# Designing a minibinder for leghemoglobin-2

Target, leghemoglobin-2: MGALTESQAALVKSSWEEFNANIPKHTHRFFILVLEIAPAAKDLFSFLKGTSEVPQNNPELQAHAGKVFKLVYEAAIQLQVTGVVVTDATLKNLGSVHVSKGVADAHFPVVKEAILKTIKEVVGAKWSEELNSAWTIAYDELAIVIKKEMNDAA

Starting binder: SPSREERRRAIREWLREYRRLSGISDFMRRMADRLEEILEEEEREGSEEAERRAEGAAAFFLGFLTLAYLFNNQ

Every structure here comes from a model, and every effect on binding is predicted rather than measured.

## Helix 2 and the end of helix 3

We begin with M31L/R34D. Binder Met31 rests on target Phe47, while Arg34 touches the target's Leu44 and Phe47 and hydrogen-bonds to its Ser46 and Asp43 backbone. Predicted affinity falls, so the start remains the incumbent. Leu31 only grazes Phe47, and Asp34 holds just Ser46. Thinner packing and a negative charge near Asp43 may both contribute.

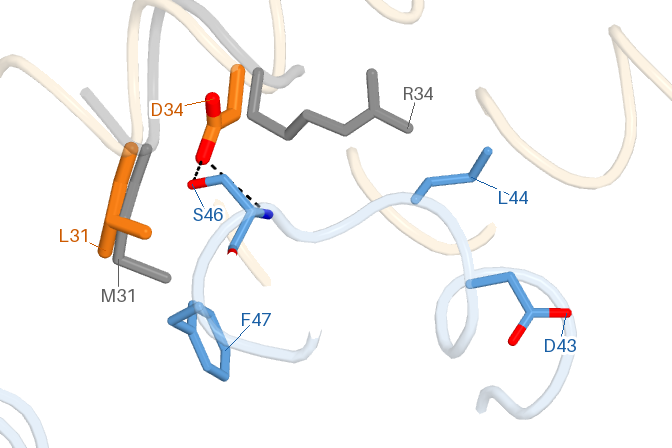
M31L/R34D, with old side chains gray, new ones orange, and target Asp43, Leu44, Ser46 and Phe47 blue. The close-ups each come from a single predicted structure, whose polar contacts are dashed; the description keeps to bonds found in a majority of the models.

Next comes M28Q/N72D. Binder Met28 lies against target His64, and Asn72 hydrogen-bonds to target Lys67. The modelled interface improves, and we keep both mutations. Gln28 still meets His64, while Asp72 forms a salt bridge with Lys67. That charge pairing is a plausible reason, though neither mutation is tested alone.

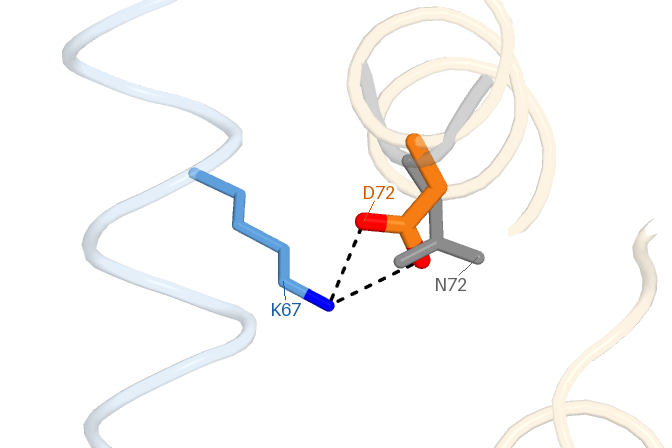
N72D beside target Lys67.

Now take R7E/R30L/R34K/Q74L. Binder Arg7 brushes target Val103, Arg30 touches target Phe47 and pairs with Glu60, Arg34 has its original contacts, and Gln74 hydrogen-bonds to target Glu74. This design comes out behind in the prediction. The bonds to both glutamates disappear, and Lys34 keeps Ser46 but loses Leu44 and the Asp43 backbone bond. Those polar losses probably matter.

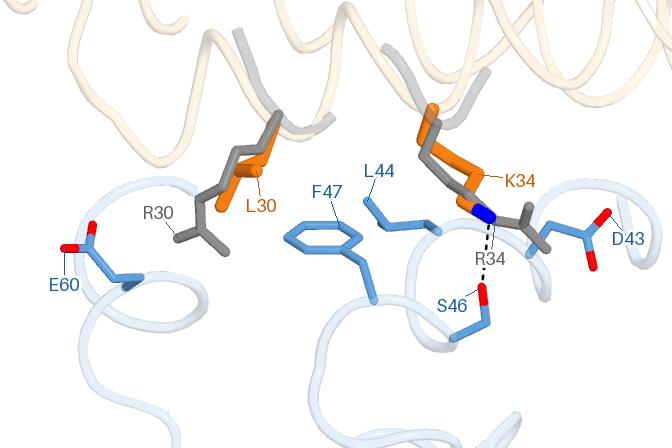
R30L/R34K with target Asp43, Ser46, Phe47 and Glu60.

Consider S25T/F27W/Y69A/L70K. Binder Ser25 skims target His64, and Phe27 sits among the target's Phe47, Glu60, Leu61 and His64. Tyr69 touches target Leu94, and Leu70 meets target Leu71, Thr90, Leu91 and Ile146. Predicted affinity falls sharply. Trp27 loses Phe47, Ala69 loses Leu94, and Lys70 brings a charge to a largely greasy patch, all plausible costs.

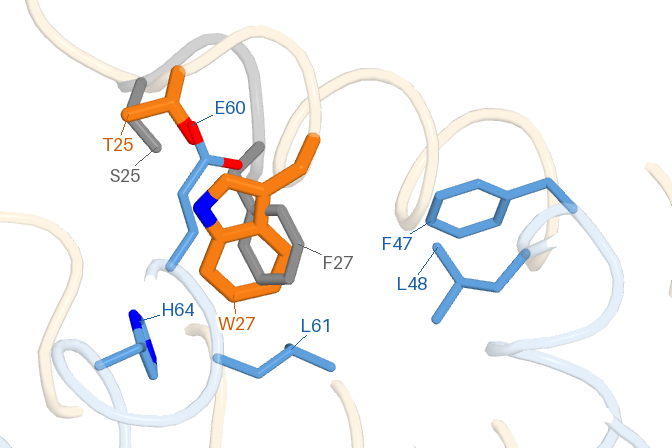
S25T/F27W with target Phe47, Glu60, Leu61 and His64.

## Helix 1 and the middle of helices 2 and 3

In A10S/W14F, binder Ala10 starts out grazing target Val103, and Trp14 covers target Val97 and Val99. The predicted effect is positive, making this the incumbent. Ser10 hydrogen-bonds to target Ser100, while Phe14 retains both valines and reaches target Met150. The added hydroxyl, the smaller ring or both could be responsible.

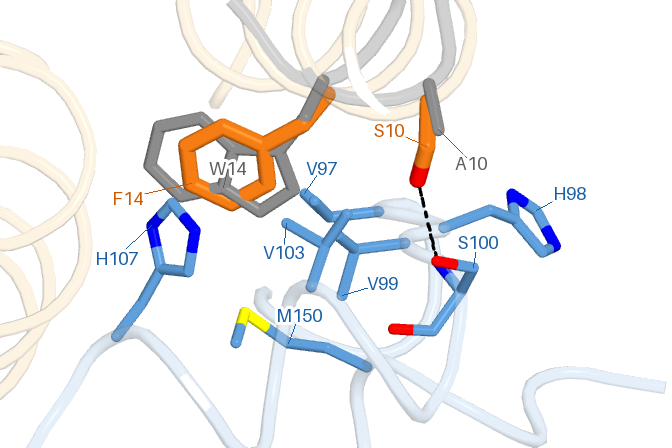
A10S/W14F with target Val97, Val99, Ser100 and Met150.

We turn to R34N/L35M/E37D/G63A. Binder Arg34 lies along the target's Asp43 to Phe47 stretch, Leu35 touches Leu44 there, and Glu37 has no steady partner. Gly63 shares a backbone hydrogen bond with target His107. The design comes out ahead in the prediction, and all four mutations carry forward.

Asn34 bonds to Ser46 and the backbones of Asp43 and Leu44, Met35 stays on Leu44, and Asp37 remains free. Ala63 nestles against target Phe108 and Val111. Its methyl may fill a small hydrophobic space and steady the helix, but we cannot divide the credit.

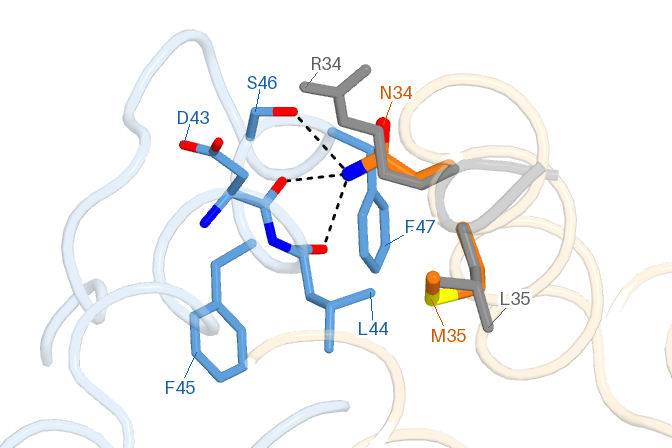
R34N/L35M with target Asp43, Leu44, Ser46 and Phe47.

What about E17Q/A57L? Binder Glu17 lies along target Ser96, Val97 and His98, bonding to the histidine's backbone and side chain. Ala57 touches target Leu44. The modelled interface deteriorates markedly. Gln17 loses Ser96 and the side-chain bond, while Leu57 adds target Ala41. Perhaps the histidine prefers a carboxylate, or leucine is too bulky here.

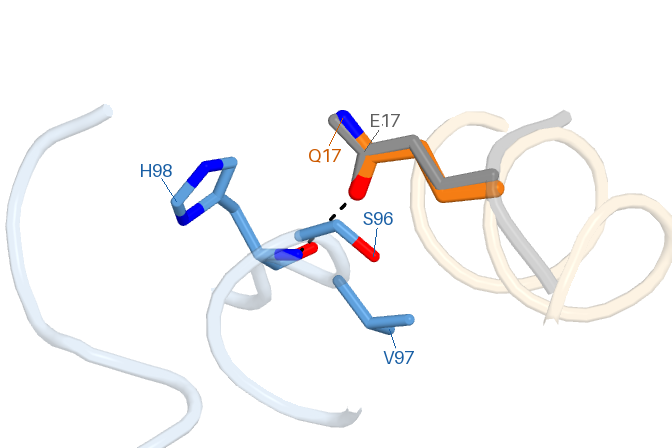
E17Q with target Ser96, Val97 and His98.

Next is P2R/I11L/R30L/A63G. Binder Pro2 touches target Gly102 and shares Val103 with Ile11; Arg30 meets target Phe47, and Ala63 target Phe108 and Val111. The set is predicted to diminish binding greatly. Leu11 keeps its contact, but Arg2 has no steady partner, Leu30 leaves Phe47, and Gly63 scarcely reaches its neighbors. Several packing losses probably add up.

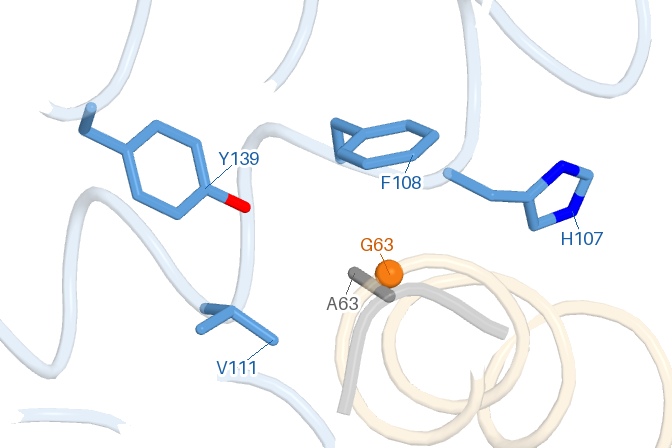
A63G with target His107, Phe108, Val111 and Tyr139.

## Along helix 3 and its flanks

Now E13K/I38R/A57K/F71L. Binder Glu13 sits near the like-charged target Asp152, Ile38 touches target Asp43 and Leu44, Ala57 shares that leucine, and Phe71 covers target Lys67, Lys70 and Leu71. The predicted effect is strongly negative. Lys13 and Lys57 form salt bridges with Asp152 and Asp43, but positions 38 and 57 both release Leu44, and the binder's new Leu71 misses Lys70. The charge pairs apparently cannot repay the lost packing.

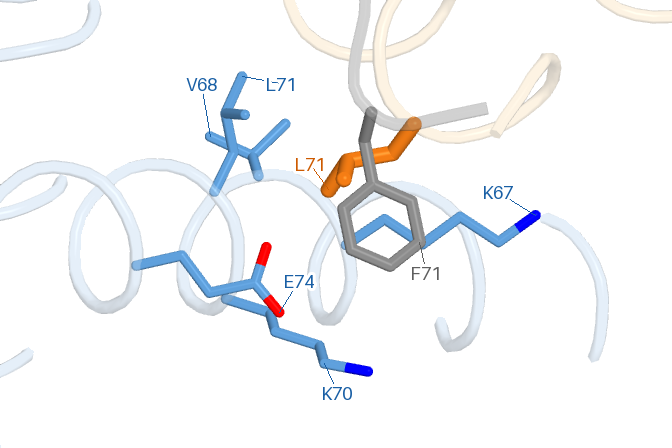
F71L with target Lys67, Lys70 and Leu71.

For T66F/D72Y, binder Thr66 begins against target Leu94 and Met150, with Asp72 paired to target Lys67. Predicted affinity drops steeply. Phe66 adds target Val97, while Tyr72 trades the salt bridge for target Ala63 and His64. The broken pair or crowding by the rings could explain this.

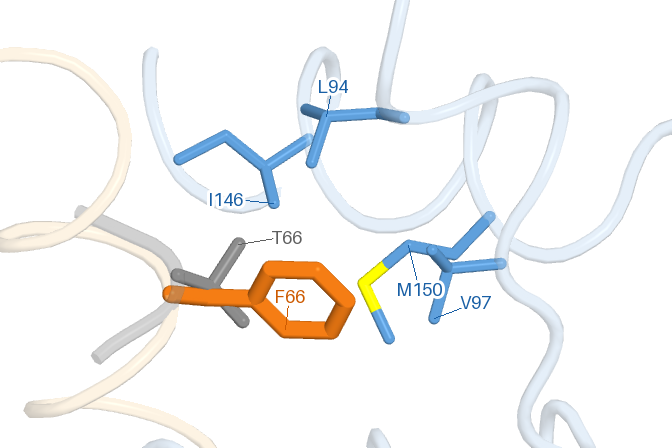
T66F with target Leu94, Val97, Ile146 and Met150.

Then comes S10A/Q28M/N34R/G56S. Binder Ser10 bonds to the target's Ser100 backbone, Gln28 touches its His64, Asn34 bonds to its Asp43, Leu44 and Ser46, and Gly56 skims its Ala38 and Ala40. The design comes out far behind in the prediction. Met28 and Ser56 keep similar contacts, but the backbone bonds to Ser100 and Leu44 vanish, which may account for the drop.

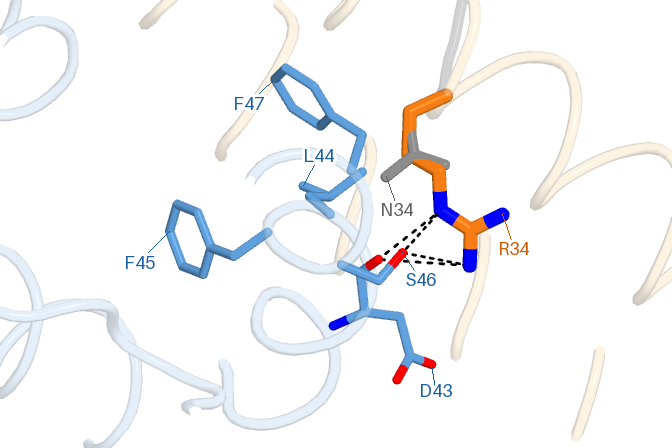
N34R with target Asp43, Leu44 and Ser46.

Look at P2Q/E17Y/I38V/N73S. Binder Pro2 meets target Gly102 and Val103, Glu17 bonds to target His98, Ile38 touches target Asp43 and Leu44, and Asn73 bonds to target Asn93. The modelled interface deteriorates badly. Tyr17 shifts from His98 toward Asn93, Ser73 moves to target Thr90, and Gln2 and Val38 make little contact. The new interactions seem a poor exchange.

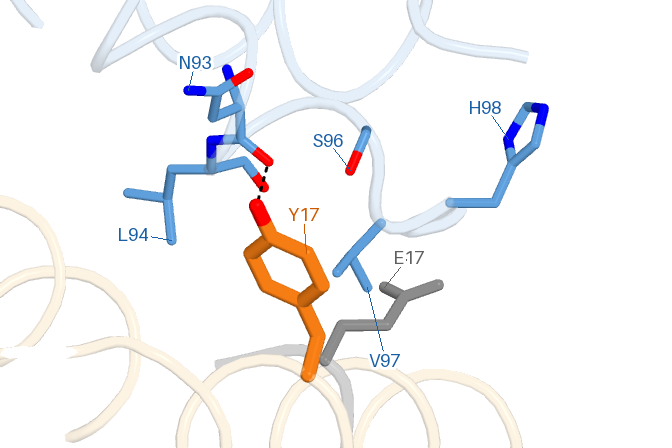
E17Y with target Asn93, Leu94, Val97 and His98.

## The hydrophobic center and its rim

Take F64Y/L67K. Binder Phe64 sits among target Phe30, Phe31, His64, Ala65 and Val68, and binder Leu67 among target Val68, Leu71, Tyr139 and Leu142. Predicted affinity falls sharply. The model cannot place this binder reliably, so its contacts are unknown. Burying a hydroxyl and a charge in such oily surroundings is probably costly.

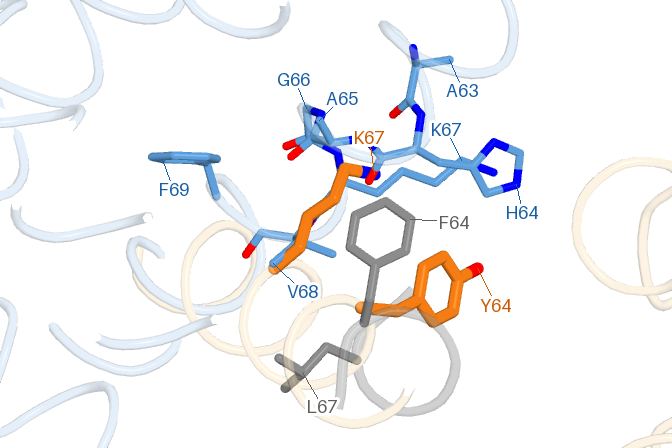
F64Y/L67K laid onto the incumbent's pose, near target His64, Ala65 and Val68.

Next, F14W/A63G. Binder Phe14 touches target Val97 and Met150, and Ala63 meets target Phe108 and Val111. The predicted effect is negative. Trp14 adds target Val99, while Gly63 again makes only glancing contact. Both returns to glycine accompany a decline, suggesting that the methyl helps.

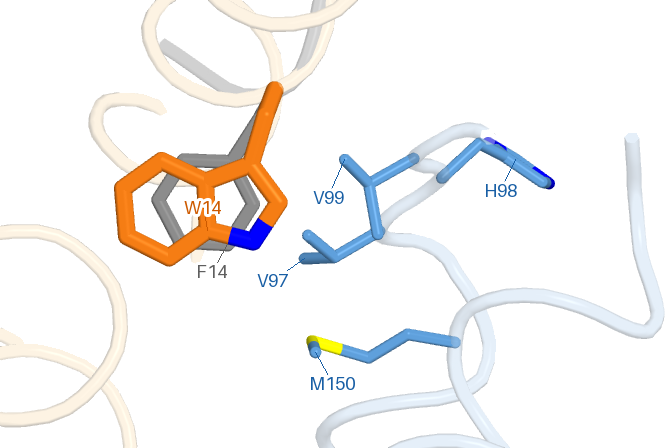
F14W with target Val97, His98, Val99 and Met150.

In E5P/R30E, binder Glu5 has no steady partner, and Arg30 leans on target Phe47. The pair is predicted to diminish binding. Pro5 also lacks a partner, and Glu30 exchanges Phe47 for a hydrogen bond to target Ser46. Lost packing, an acid near target Glu60 or proline's effect on the helix could be at work.

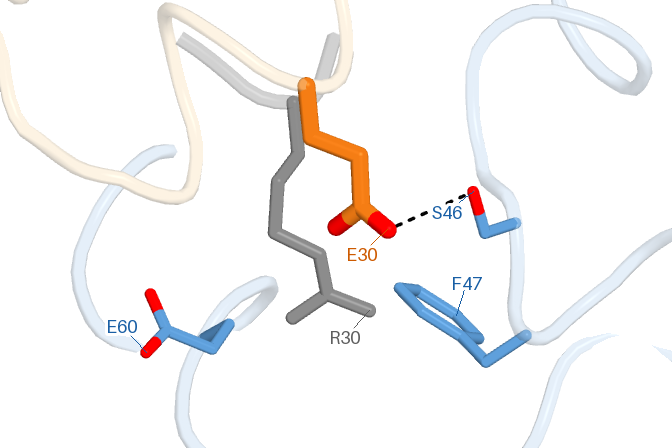
R30E with target Ser46, Phe47 and Glu60.

Consider F64M/T66V. Binder Phe64 occupies the pocket by target Phe30 and Phe31, and Thr66 touches target Leu94 and Met150. The design comes out behind in the prediction. Met64 reaches target Val111 but loses Phe31, His64 and Ala65, and Val66 swaps Leu94 for target Ile146. A flexible chain may fill the pocket less well than a plain aromatic ring.

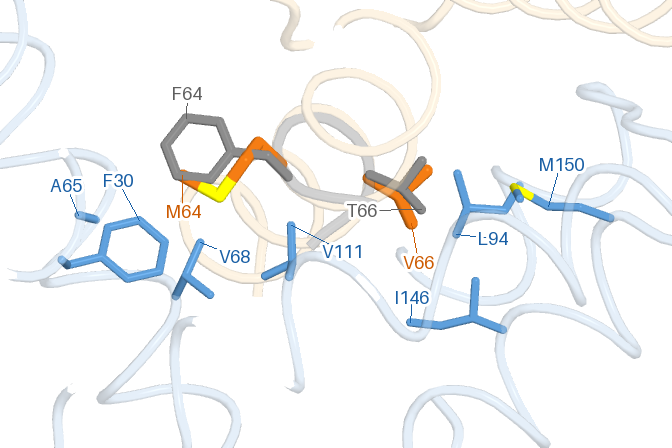
F64M/T66V with target Phe30, Val68, Leu94, Val111 and Ile146.

Now E13S/Y18G. Binder Glu13 lies near target Asp152, and Tyr18 brushes target Val97. The predicted effect is strongly negative. Ser13 removes the like-charge pairing and bonds to the target's His98 backbone, so these local contacts do not explain the result. Glycine may destabilize helix 1.

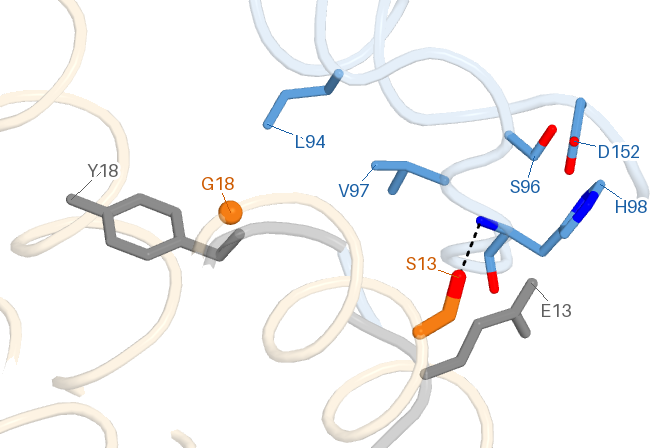
E13S/Y18G with target Val97, His98 and Asp152.

## What this target wants

The best design combines M28Q/N72D, A10S/W14F and R34N/L35M/E37D/G63A, and comes out far ahead of the start in the prediction.

Its sequence: SPSREERRRSIREFLREYRRLSGISDFQRRMADNMEDILEEEEREGSEEAERRAEGAAAFFLAFLTLAYLFDNQ

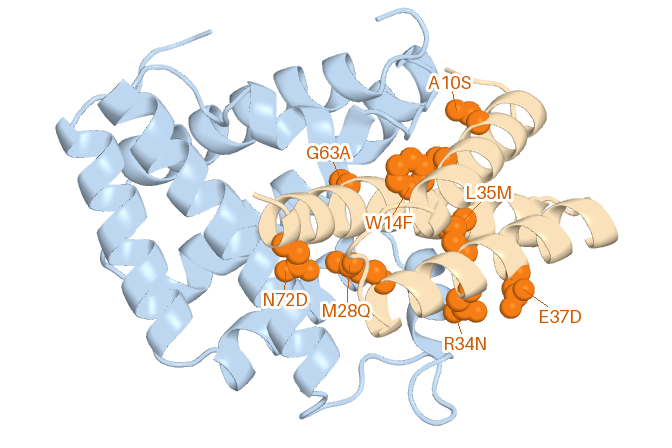
The final complex, with the target pale blue, the binder pale orange and side chains changed from the start as orange spheres.

The predictions favor a hydrophobic face on binder helix 3. Phe60 and Phe64 meet target Phe30 and Phe31, Leu67 and Leu70 meet target Leu71, and a small Ala63 fits against target Phe108 and Val111. Alongside, binder Phe27 and Met31 cover target Phe47, Ile38 and a compact Ala57 cover target Leu44, and Phe14 rests on target Val97.

At the rim, they favor specific polar partners: binder Ser10 for target Ser100, Glu17 for His98, Asn34 for the Asp43 and Leu44 backbone, and Asp72 for Lys67. They disfavor polar groups in the hydrophobic center, bulk at binder position 57, replacing Arg30 with leucine or glutamate, new glycines in helices, and salt bridges bought at the cost of packing. Because the mutations always come in groups, each single-residue preference remains an inference.